Designing an antibody against a cyanobacterial ATPase

The target is an ATPase from Cyanophyceae, possibly just one domain of it. The binder is an antibody Fv, made of a VH and a VL chain.

Target sequence: MLTLEEGLAIVEQILPQGCLNKAQKIIFRSSWGGQSYHEIARAFDYDYGYIKDTGSKLWQLLTEILGEKVTKLNFKGVLQRYVKLKTGNEGFLAS

Starting design: VH: QVQLQQSGTELVMPGASVKMSCKASGYTITDYTTHWVKQRPGQGLEWIGSIFPLFNIVSHNEKFKGKATLTVDESSSTAYMQLSSLTSEDSAVYFCSRSTLFDGGFEYWGQGTSVTVSS VL: DIVLTQSPAILSVSPGERVSFSCRASQNVFKYLHWYQQRTNESPRLIIKYATSLESGIPSRFSGSGSGTDFTLSINSVESEDIADYYCQQDYQLPFTFGGGTKLELK

Computed backbone of the complex, before any changes:
């Protein structure tokens, strides 16, 4: 239903800054595809500890904004439910 | 700065339709969600529907499906609401308002359009 | 639909008194509860968003508290300009709903 690009657009609209930084985008996109922090760090030549910490902070930020717990494992479902609650639609776009 | 300027008072006959406008200035209308709210005399506020620009979706309170039609004309920076098949129950003040996302409250409001359905 | 129950319907106070407005949601709306002020013959005006955040330009005598289902708007020292109707509103989920309102009046 919700695509990666739609999920990313939603997150960037609800963030205080209005966008994710480079590492956060990599973590979001790669986590959407089911990759572990180890896989992400290796694939993009980042320190594992940096990727894990950055990802943890990203999910915590979303938890505060969305008002329910967000994790690396559940964030797709949380975003899907959020849009359904706000618009009455699970998959989107009228054109 | 940010303003929502609504069209003037409407006195209409039962069974007719009315189309009211909400002109946005000081911002790009498609960057924000536009909402419509009804207030009958001496009564509270009732949400009619919203246009969600991220997805180009219009959502209605079920009570107003078939009654209210919501549109936006981006080139004139104007939102519209048309009410059809008017009855005395439709006599009210109708507000447009704006929010930034799907939530966060309705942060700017138009001055309201008064509709009176004569009998 | 999420029902927001505001109580009492009318609050009568003297200038300088502290007043509290209650809003109870029929189900958890988390923080997605906002407060509006509407003076006679005016449009509503957002005063508190996300239960606790004071909107820009709103006097610091206003405050909001609560989460989930029980919410409170407070004015710590009422002034004559505060005479208005007050509404809570949720945008947690569709349909968006308002409480029935509480009228603040001076004794």
């Amino acid at each position: 239903m919700l695509t990666l690009e739609e999920g990313l657009a939603i997150v960037e609209q609800i963030l205080p800054q209005g966008c994710l930084n480079k590492a956060q985008k990599i973590i979001f996109r790669s986590s959407w595809g089911g990759q572990s922090y180890h896989e992400i760090a290796r694939a993009f030549d980042y320190d594992y500890g940096y990727i894990k910490d950055t990802g943890s902070k990203l999910w915590q930020l979303l938890t505060e904004i969305l008002g329910e717990k967000v994790t690396k494992l559940n964030f797709k479902g949380v975003l899907q439910r959020y849009v359904k609650l706000k618009t009455g639609n699970e998959g989107f776009l009228a054109s | 700065q940010v303003q929502l300027q609504q069209s003037g008072t409407e006195l209409v006959m039962p069974g007719a339709s009315v189309k009211m406008s909400c002109k946005a200035s000081g911002y790009t209308i498609t960057d924000y969600t536009t909402h419509w709210v009804k207030q009958r005399p001496g009564q509270g506020l009732e949400w009619i529907g919203s246009i969600f620009p991220l997805f180009n979706i219009v959502s209605h309170n079920e009570k107003f499906k078939g009654k209210a039609t919501l549109t936006v004309d981006e080139s004139s920076s104007t939102a519209y609401m048309q009410l059809s098949s008017l009855t005395s129950e439709d006599s009210a003040v109708y507000f447009c308002s704006r929010s930034t996302l799907f939530d966060g409250g309705f942060e700017y409001w138009g001055q309201g359009t008064s509709v009176t359905v004569s009998s | 639909d999420i029902v927001l129950t505001q109580s009492p319907a009318i609050l009568s106070v003297s200038p300088g008194e502290r007043v509290s407005f209650s809003c109870r949601a029929s189900q958890n709306v988390f923080k997605y509860l906002h407060w509006y002020q509407q003076r006679t013959n005016e449009s509503p005006r957002l005063i508190i968003k996300y239960a606790t955040s004071l909107e820009s330009g709103i006097p610091s005598r206003f405050s909001g508290s609560g989460s989930g289902t029980d919410f409170t708007l407070s004015i710590n020292s009422v002034e004559s300009e505060d005479i208005a109707d007050y509404y809570c509103q949720q945008d947690y989920q569709l349909p968006f709903t308002f409480g029935g309102g509480t009228k603040l009046e001076l004794k």

The site is mostly helical and draws on three stretches of the target: E6 to I14, I65 to G67, and Y82 to F92. Binder residues below always carry VH or VL, and all others belong to the target. Numbering runs sequentially along each chain, rather than by an antibody scheme.

Nothing here is measured in a lab: every structure and outcome is a computer prediction. Each round makes its swaps on the best design so far and is compared with it.

1. Problem: VH F55 in CDR-H2 rests on I10 and F92, VH F102 in CDR-H3 lies against Y82, K86 and T87, and VH I29 has no steady target contact. What does VH I29F + F55N + F102L do? Solution: Predicted affinity decreases, and the starting design stays. The variant has no reliable pose, so its contacts cannot be read. Removing two aromatic rings from the interface is a plausible cause, though no swap is tested alone.

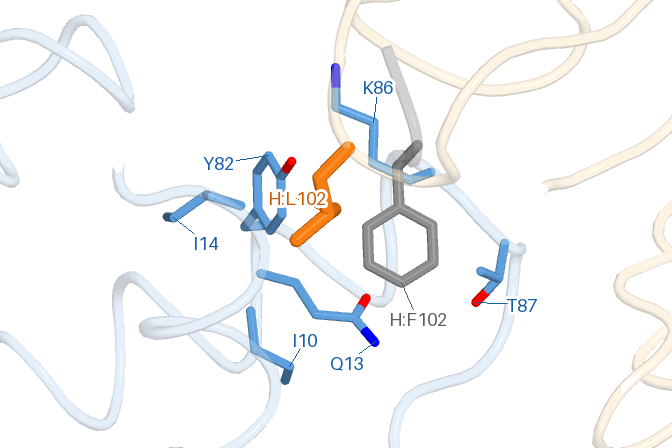
VH F102L, laid onto the earlier pose near Y82, K86 and T87, with the old side chain gray, the new one orange and target residues blue. Each close-up shows one of several predicted models, with close polar atoms joined by dashes; the text follows the consensus of the predictions, so the two can differ.

2. Problem: VH F55 touches I10 and F92. VL L94 in CDR-L3 makes a backbone-to-backbone hydrogen bond with L85 and leans on K86 and T87. How does VH F55W + VL L94S fare? Solution: The design is predicted to bind far better, and both swaps carry forward. VH W55 packs against E6 and I10 and hydrogen-bonds to E6. VL S94 keeps only the backbone bond, while VH S59 gains packing on T87 and VL F96 on K86. Tryptophan's broad ring and NH group may suit a greasy patch beside an acid, but the pair shares the credit.

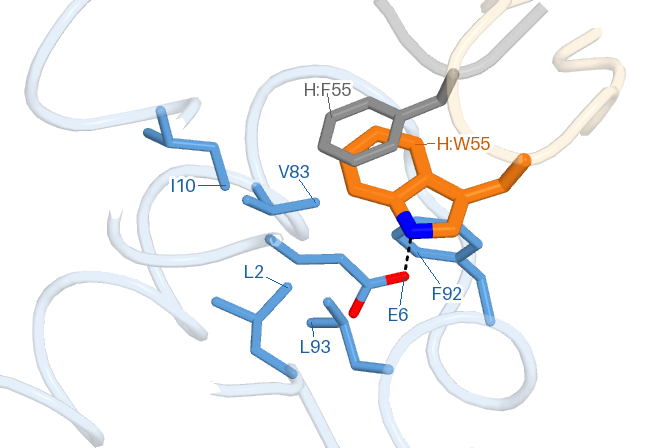
VH F55W among E6, I10, V83 and F92.

3. Problem: VH N56 in CDR-H2 has no steady target contact, and VL Y32 in CDR-L1 only grazes I65 and K86. What follows from VH N56H + VL Y32F? Solution: Predicted affinity increases, and both swaps are kept. VH H56 still has no steady partner, while VL F32 sits against G67. Elsewhere, VH L101 reaches I10 and VL K31 hydrogen-bonds to the E64 backbone. Shedding the hydroxyl may let the ring settle against a largely nonpolar surface, though a contribution from VH H56 is possible.

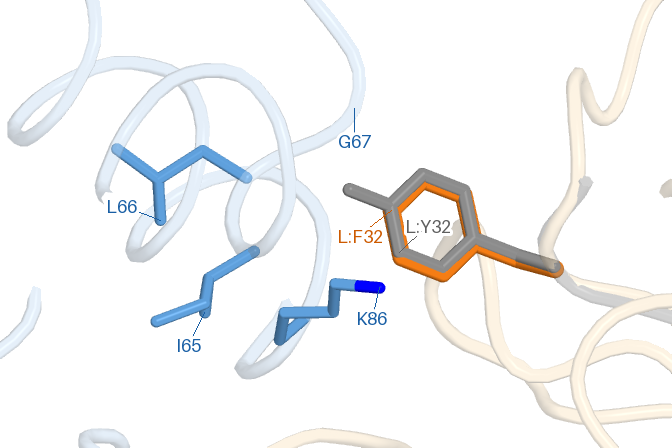
VL Y32F near I65, L66, G67 and K86, with the old binder laid onto the new pose.

4. Problem: In CDR-H2, VH F52 touches T87, and VH S59 both packs on T87 and hydrogen-bonds to its backbone. VL S94 bonds to the L85 backbone. What happens with VH F52P + S59P + VL S94R? Solution: This variant is predicted to bind far worse and is dropped. No dependable pose emerges. Proline restricts the backbone and cannot donate a hydrogen bond, so two may distort CDR-H2. The arginine would also bring positive charge near K86. These explanations cannot be separated.

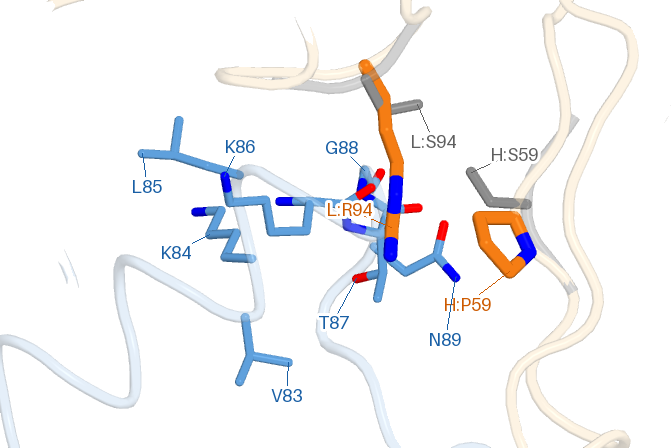
VL S94R and VH S59P, laid onto the earlier pose beside L85, K86, T87 and G88.

5. Problem: VL F30 in CDR-L1 brushes G67, VL Y92 in CDR-L3 rests on L85, and VL S94 bonds to the L85 backbone. What is the effect of VL F30R + Y92W + S94I? Solution: Predicted affinity increases, and all three swaps join the best design so far. VL R30 packs against L66 and hydrogen-bonds to its backbone. VL W92 spans L66 and L85 and makes a backbone hydrogen bond to K86. VL I94 keeps the L85 bond and covers K86, T87 and G88. Elsewhere, VH D103 gains a hydrogen bond to Q13, while some VH packing on I10, Y82 and K86 is lost. Fuller coverage around L66 and L85 probably helps, though no single swap can claim the gain.

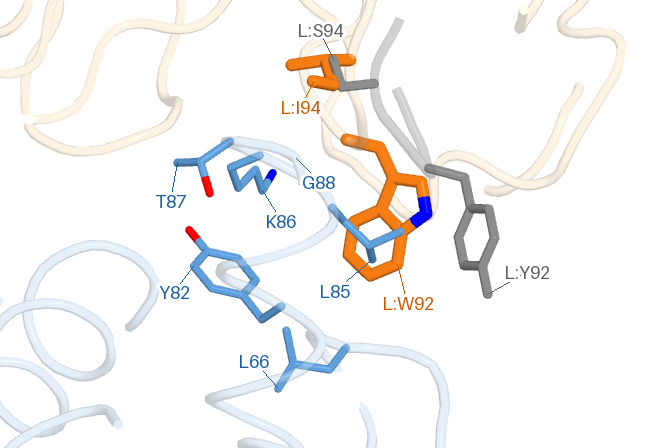
VL S94I and VL Y92W along L66, L85, K86, T87 and G88.

6. Problem: VH D103 in CDR-H3 hydrogen-bonds to Q13 and Y82 and forms a salt bridge with K86. VL Q93 in CDR-L3 lies against L85. What does VH D103S + VL Q93K do? Solution: The design is predicted to bind worse, so neither swap is kept. VH S103 only skims Y82 and K86, VL K93 still touches L85, and VL Y50 gains a hydrogen bond to the Q13 backbone. Removing an acid and adding a base may both be unfavorable near K86.

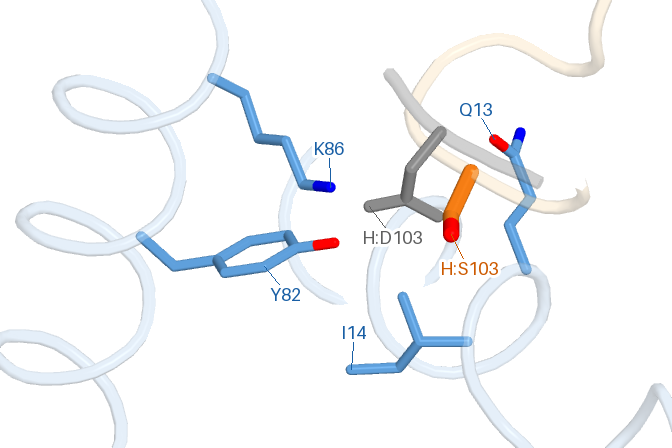
VH D103S beside Q13, I14, Y82 and K86.

7. Problem: VH V58 in CDR-H2 grazes E90, and VH D103 engages Q13, Y82 and K86. How does VH V58T + D103S compare? Solution: Predicted affinity decreases, and the pair is set aside. VH T58 brushes G91, and VH S103 makes only faint contact with Y82 and K86. VL F32 gains L66, but VH L101 leaves A9. The lost polar bonds may contribute, although the threonine could also be responsible.

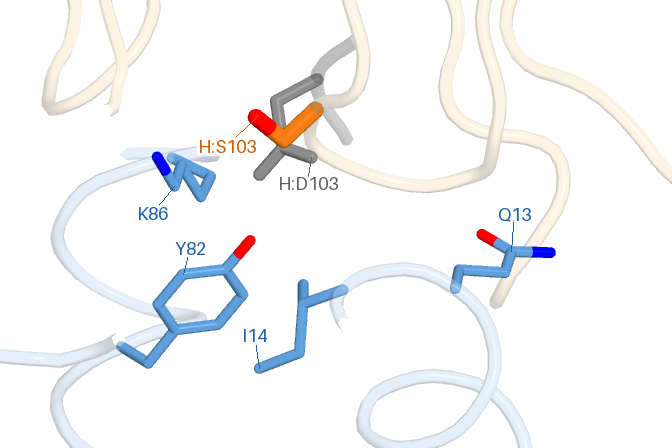
VH D103S with Q13, Y82 and K86 nearby.

8. Problem: VH V58 lightly touches E90, and VH T100 in CDR-H3 lightly touches Q13. What comes of VH V58T + T100H? Solution: This pair is predicted to bind worse and is discarded. VH H100 packs against Q13, while VH T58 has no steady partner. The contacts do not explain the decline, and an added contact evidently need not improve a design.

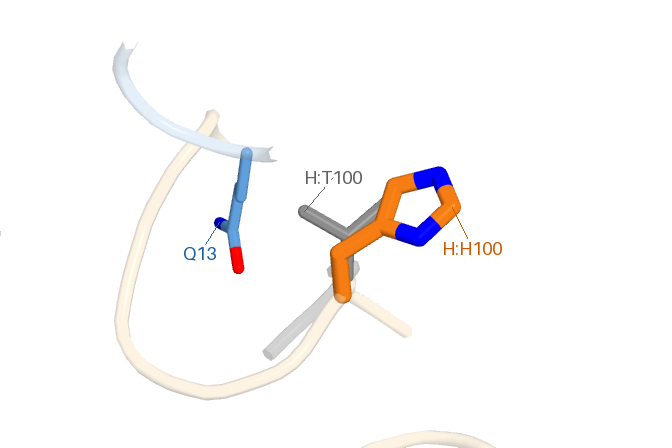
VH T100H next to Q13.

9. Problem: VL R30 packs against L66 and bonds to its backbone, while VL D91 in CDR-L3 makes a backbone hydrogen bond to K86. What does VL R30Y + D91E change? Solution: Predicted affinity decreases sharply, and both swaps are rejected. VL Y30 rests on G67 without the L66 bond, while VL E91 keeps the bond to K86 and VL F32 gains L66. Farther away, VH W55 loses its packing on E6, VH L101 leaves A9, and VH D103 loses its bond to Q13. Losing the arginine's hold or lengthening the acid may disturb how the whole Fv sits.

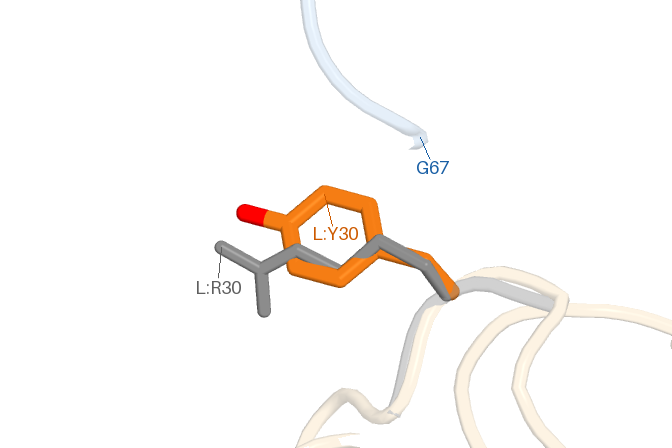
VL R30Y near G67, with the old binder laid onto the new pose.

10. Problem: VL R30 holds L66 by packing and a hydrogen bond, and VL Q93 touches L85. How does VL R30I + Q93V fare? Solution: The variant is predicted to bind worse and is not kept. VL I30 covers L66 and G67, VL V93 stays on L85, and both VH F102 and VL W92 gain packing on Y82. As in round 9, the bond to the L66 backbone disappears. That suggests packing does not replace it, though each round includes a second swap.

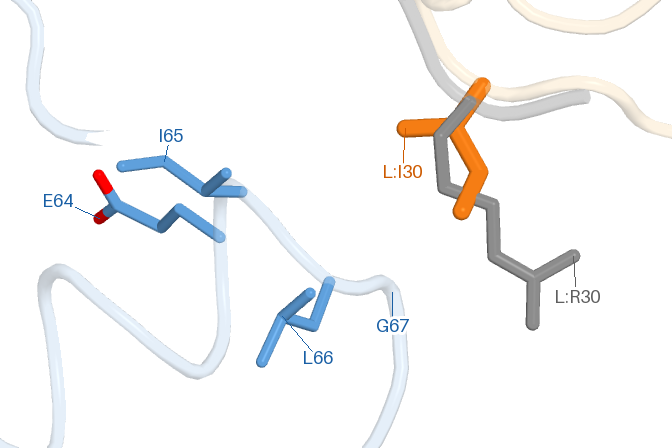
VL R30I beside E64, I65, L66 and G67.

11. Problem: VH D103 bonds to Q13 and Y82 and pairs with K86, whereas VL S53 in CDR-L2 has no steady target contact. What follows from VH D103S + VL S53T? Solution: Predicted affinity is about unchanged, and the best design so far stays. VH S103 makes a backbone hydrogen bond to Q13, VL T53 remains without a partner, and VL W92 gains Y82. The salt bridge therefore looks dispensable in this setting, perhaps because the new contacts compensate.

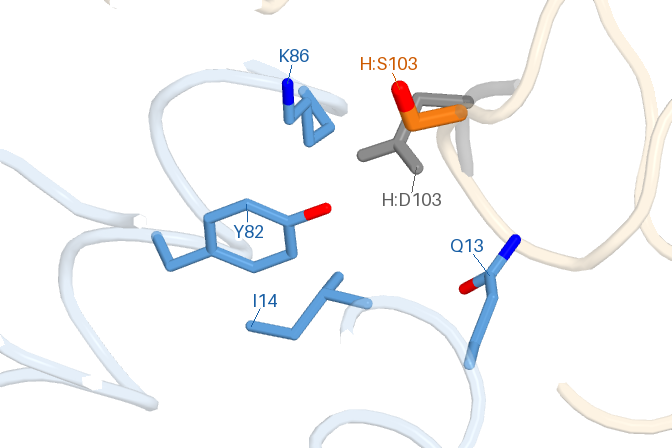
VH D103S near Q13, I14, Y82 and K86.

12. Problem: VH V58 skims E90, VH T100 skims Q13, and VH D103 engages Q13, Y82 and K86. What is the effect of VH V58T + T100H + D103S? Solution: Predicted affinity decreases, and none of the swaps carries forward. VH T58 has no steady contact, VH H100 rests on Q13, and VH S103 just brushes Q13 and Y82. VL W92 gains Y82, but VH L101 loses A9 and I10, which may loosen the grip on that helix. Round 8 declines without the serine, so it need not be the cause.

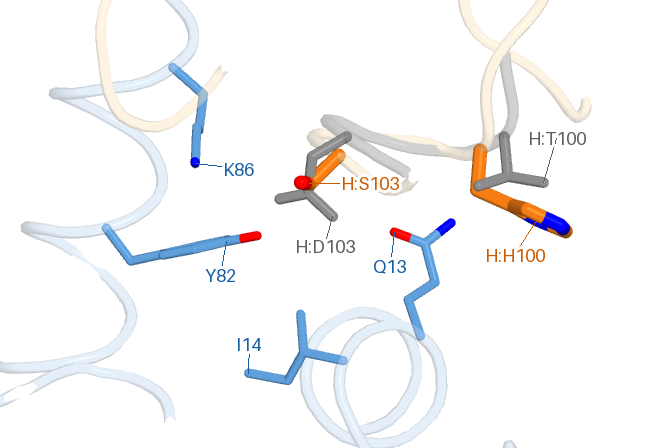
VH D103S and VH T100H around Q13, I14, Y82 and K86.

13. Problem: VH I57 in CDR-H2 touches T87. VH L101 in CDR-H3 lies along A9, I10 and Q13, with a backbone hydrogen bond to Q13. How does VH I57T + L101Y compare? Solution: The design is predicted to bind about equally well, and the swaps are not adopted. VH T57 touches T87 and F92. VH Y101 keeps its packing on A9 and Q13 but loses I10 and the hydrogen bond, and VH W55 also leaves I10. Gains and losses may roughly cancel.

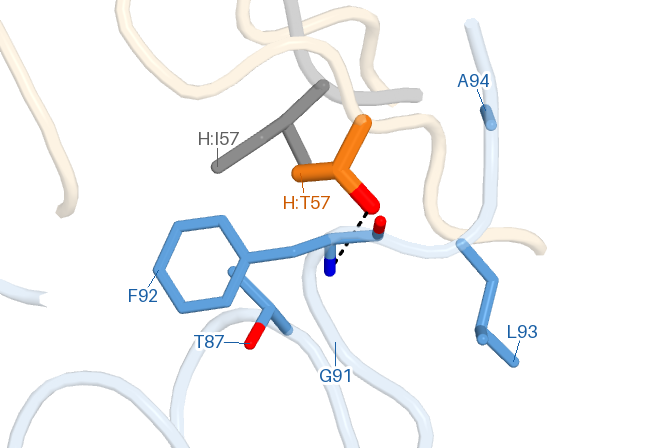
VH I57T near T87, G91 and F92.

14. Problem: VH V58 grazes E90, VH D103 engages Q13, Y82 and K86, and VL Q93 rests on L85. What happens with VH V58T + D103S + VL Q93K? Solution: A large decrease in predicted affinity rules this variant out. VH T58 brushes N89, VH S103 brushes K86, VL K93 stays on L85, and VH W55 loses its packing on E6. The drop exceeds those of rounds 6 and 7, suggesting that the lysine and threonine each carry a cost alongside the serine. Their own contacts do not show why.

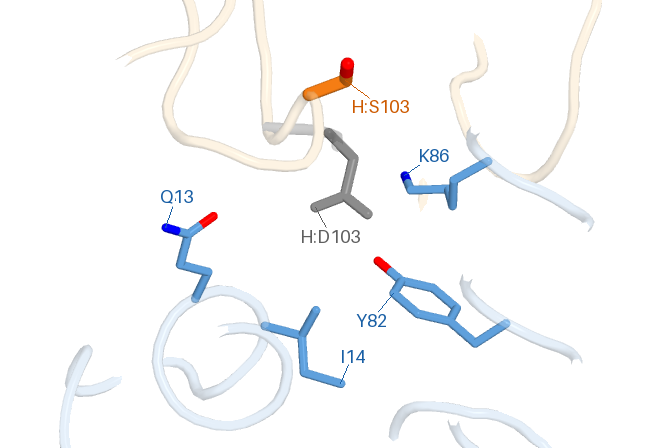
VH D103S amid Q13, Y82 and K86.

15. Problem: VH F52 by now has no steady target contact. VH F102 nestles among I10, V83, K86 and T87, and VL F32 lies against I14, I65 and Y82. What does VH F52W + F102R + VL F32M do? Solution: The design is predicted to bind far worse, and the swaps are dropped. The pose shifts: VH W52 touches T87, VH R102 moves to I14 and L15, and VL M32 sits on L66. VH W55 trades E6 for Q13, and VH L101 leaves A9 and I10 for I14 and Y82. A charged arginine probably fits poorly among I10, V83 and K86, though the other swaps may share the blame.

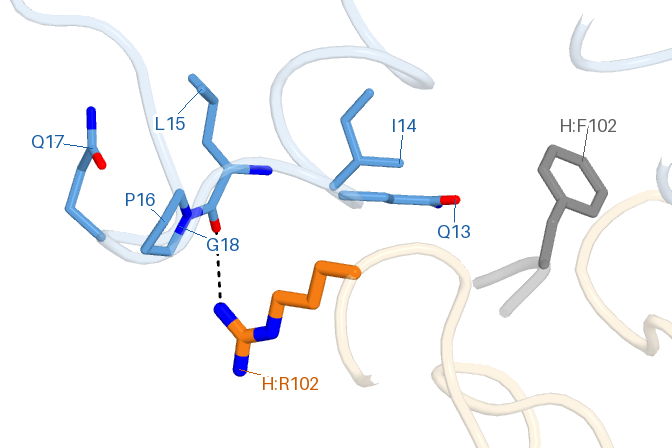
VH F102R near Q13, I14, L15 and P16, with the old binder laid onto the new pose.

The overall best is the design from round 5. Relative to the start, it carries VH F55W + N56H and VL F30R + Y32F + Y92W + L94I. It is predicted to bind far better than the starting design, with a confidently modelled interface.

Final design: VH: QVQLQQSGTELVMPGASVKMSCKASGYTITDYTTHWVKQRPGQGLEWIGSIFPLWHIVSHNEKFKGKATLTVDESSSTAYMQLSSLTSEDSAVYFCSRSTLFDGGFEYWGQGTSVTVSS VL: DIVLTQSPAILSVSPGERVSFSCRASQNVRKFLHWYQQRTNESPRLIIKYATSLESGIPSRFSGSGSGTDFTLSINSVESEDIADYYCQQDWQIPFTFGGGTKLELK

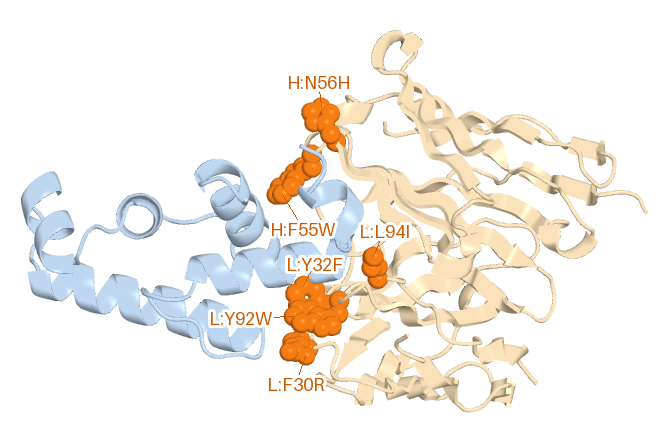
The whole final complex, with the target pale blue, the binder pale orange and side chains that differ from the start as orange spheres.

What does this target want from a binder? Since the swaps come in groups, the preference at any one position is an inference. The predictions favor large nonpolar side chains on the helical surface: tryptophan at VH 55 against E6 and I10, phenylalanine at VH 102 among I10, V83, K86 and T87, and phenylalanine at VL 32 against I14, I65 and Y82. Leucine at VH 101 covers A9, I10 and Q13, although a variant with tyrosine there and threonine at VH 57 fares about as well.

They also favor a CDR-L3 that hydrogen-bonds through its backbone to L85 and K86, with aspartate at VL 91, tryptophan at VL 92 and isoleucine at VL 94. Arginine at VL 30 adds a bond to the L66 backbone. Aspartate at VH 103 suits Q13, Y82 and K86, and while serine is tolerated in one setting, no variant with it improves.

The predictions argue against variants that replace the ring at VH 102, remove the arginine at VL 30, put prolines in CDR-H2, or add positive charge at VL 93 or VL 94 near K86. Threonine at VH 58 is also best avoided: every variant carrying it is predicted to bind worse, even though that position hardly meets the target.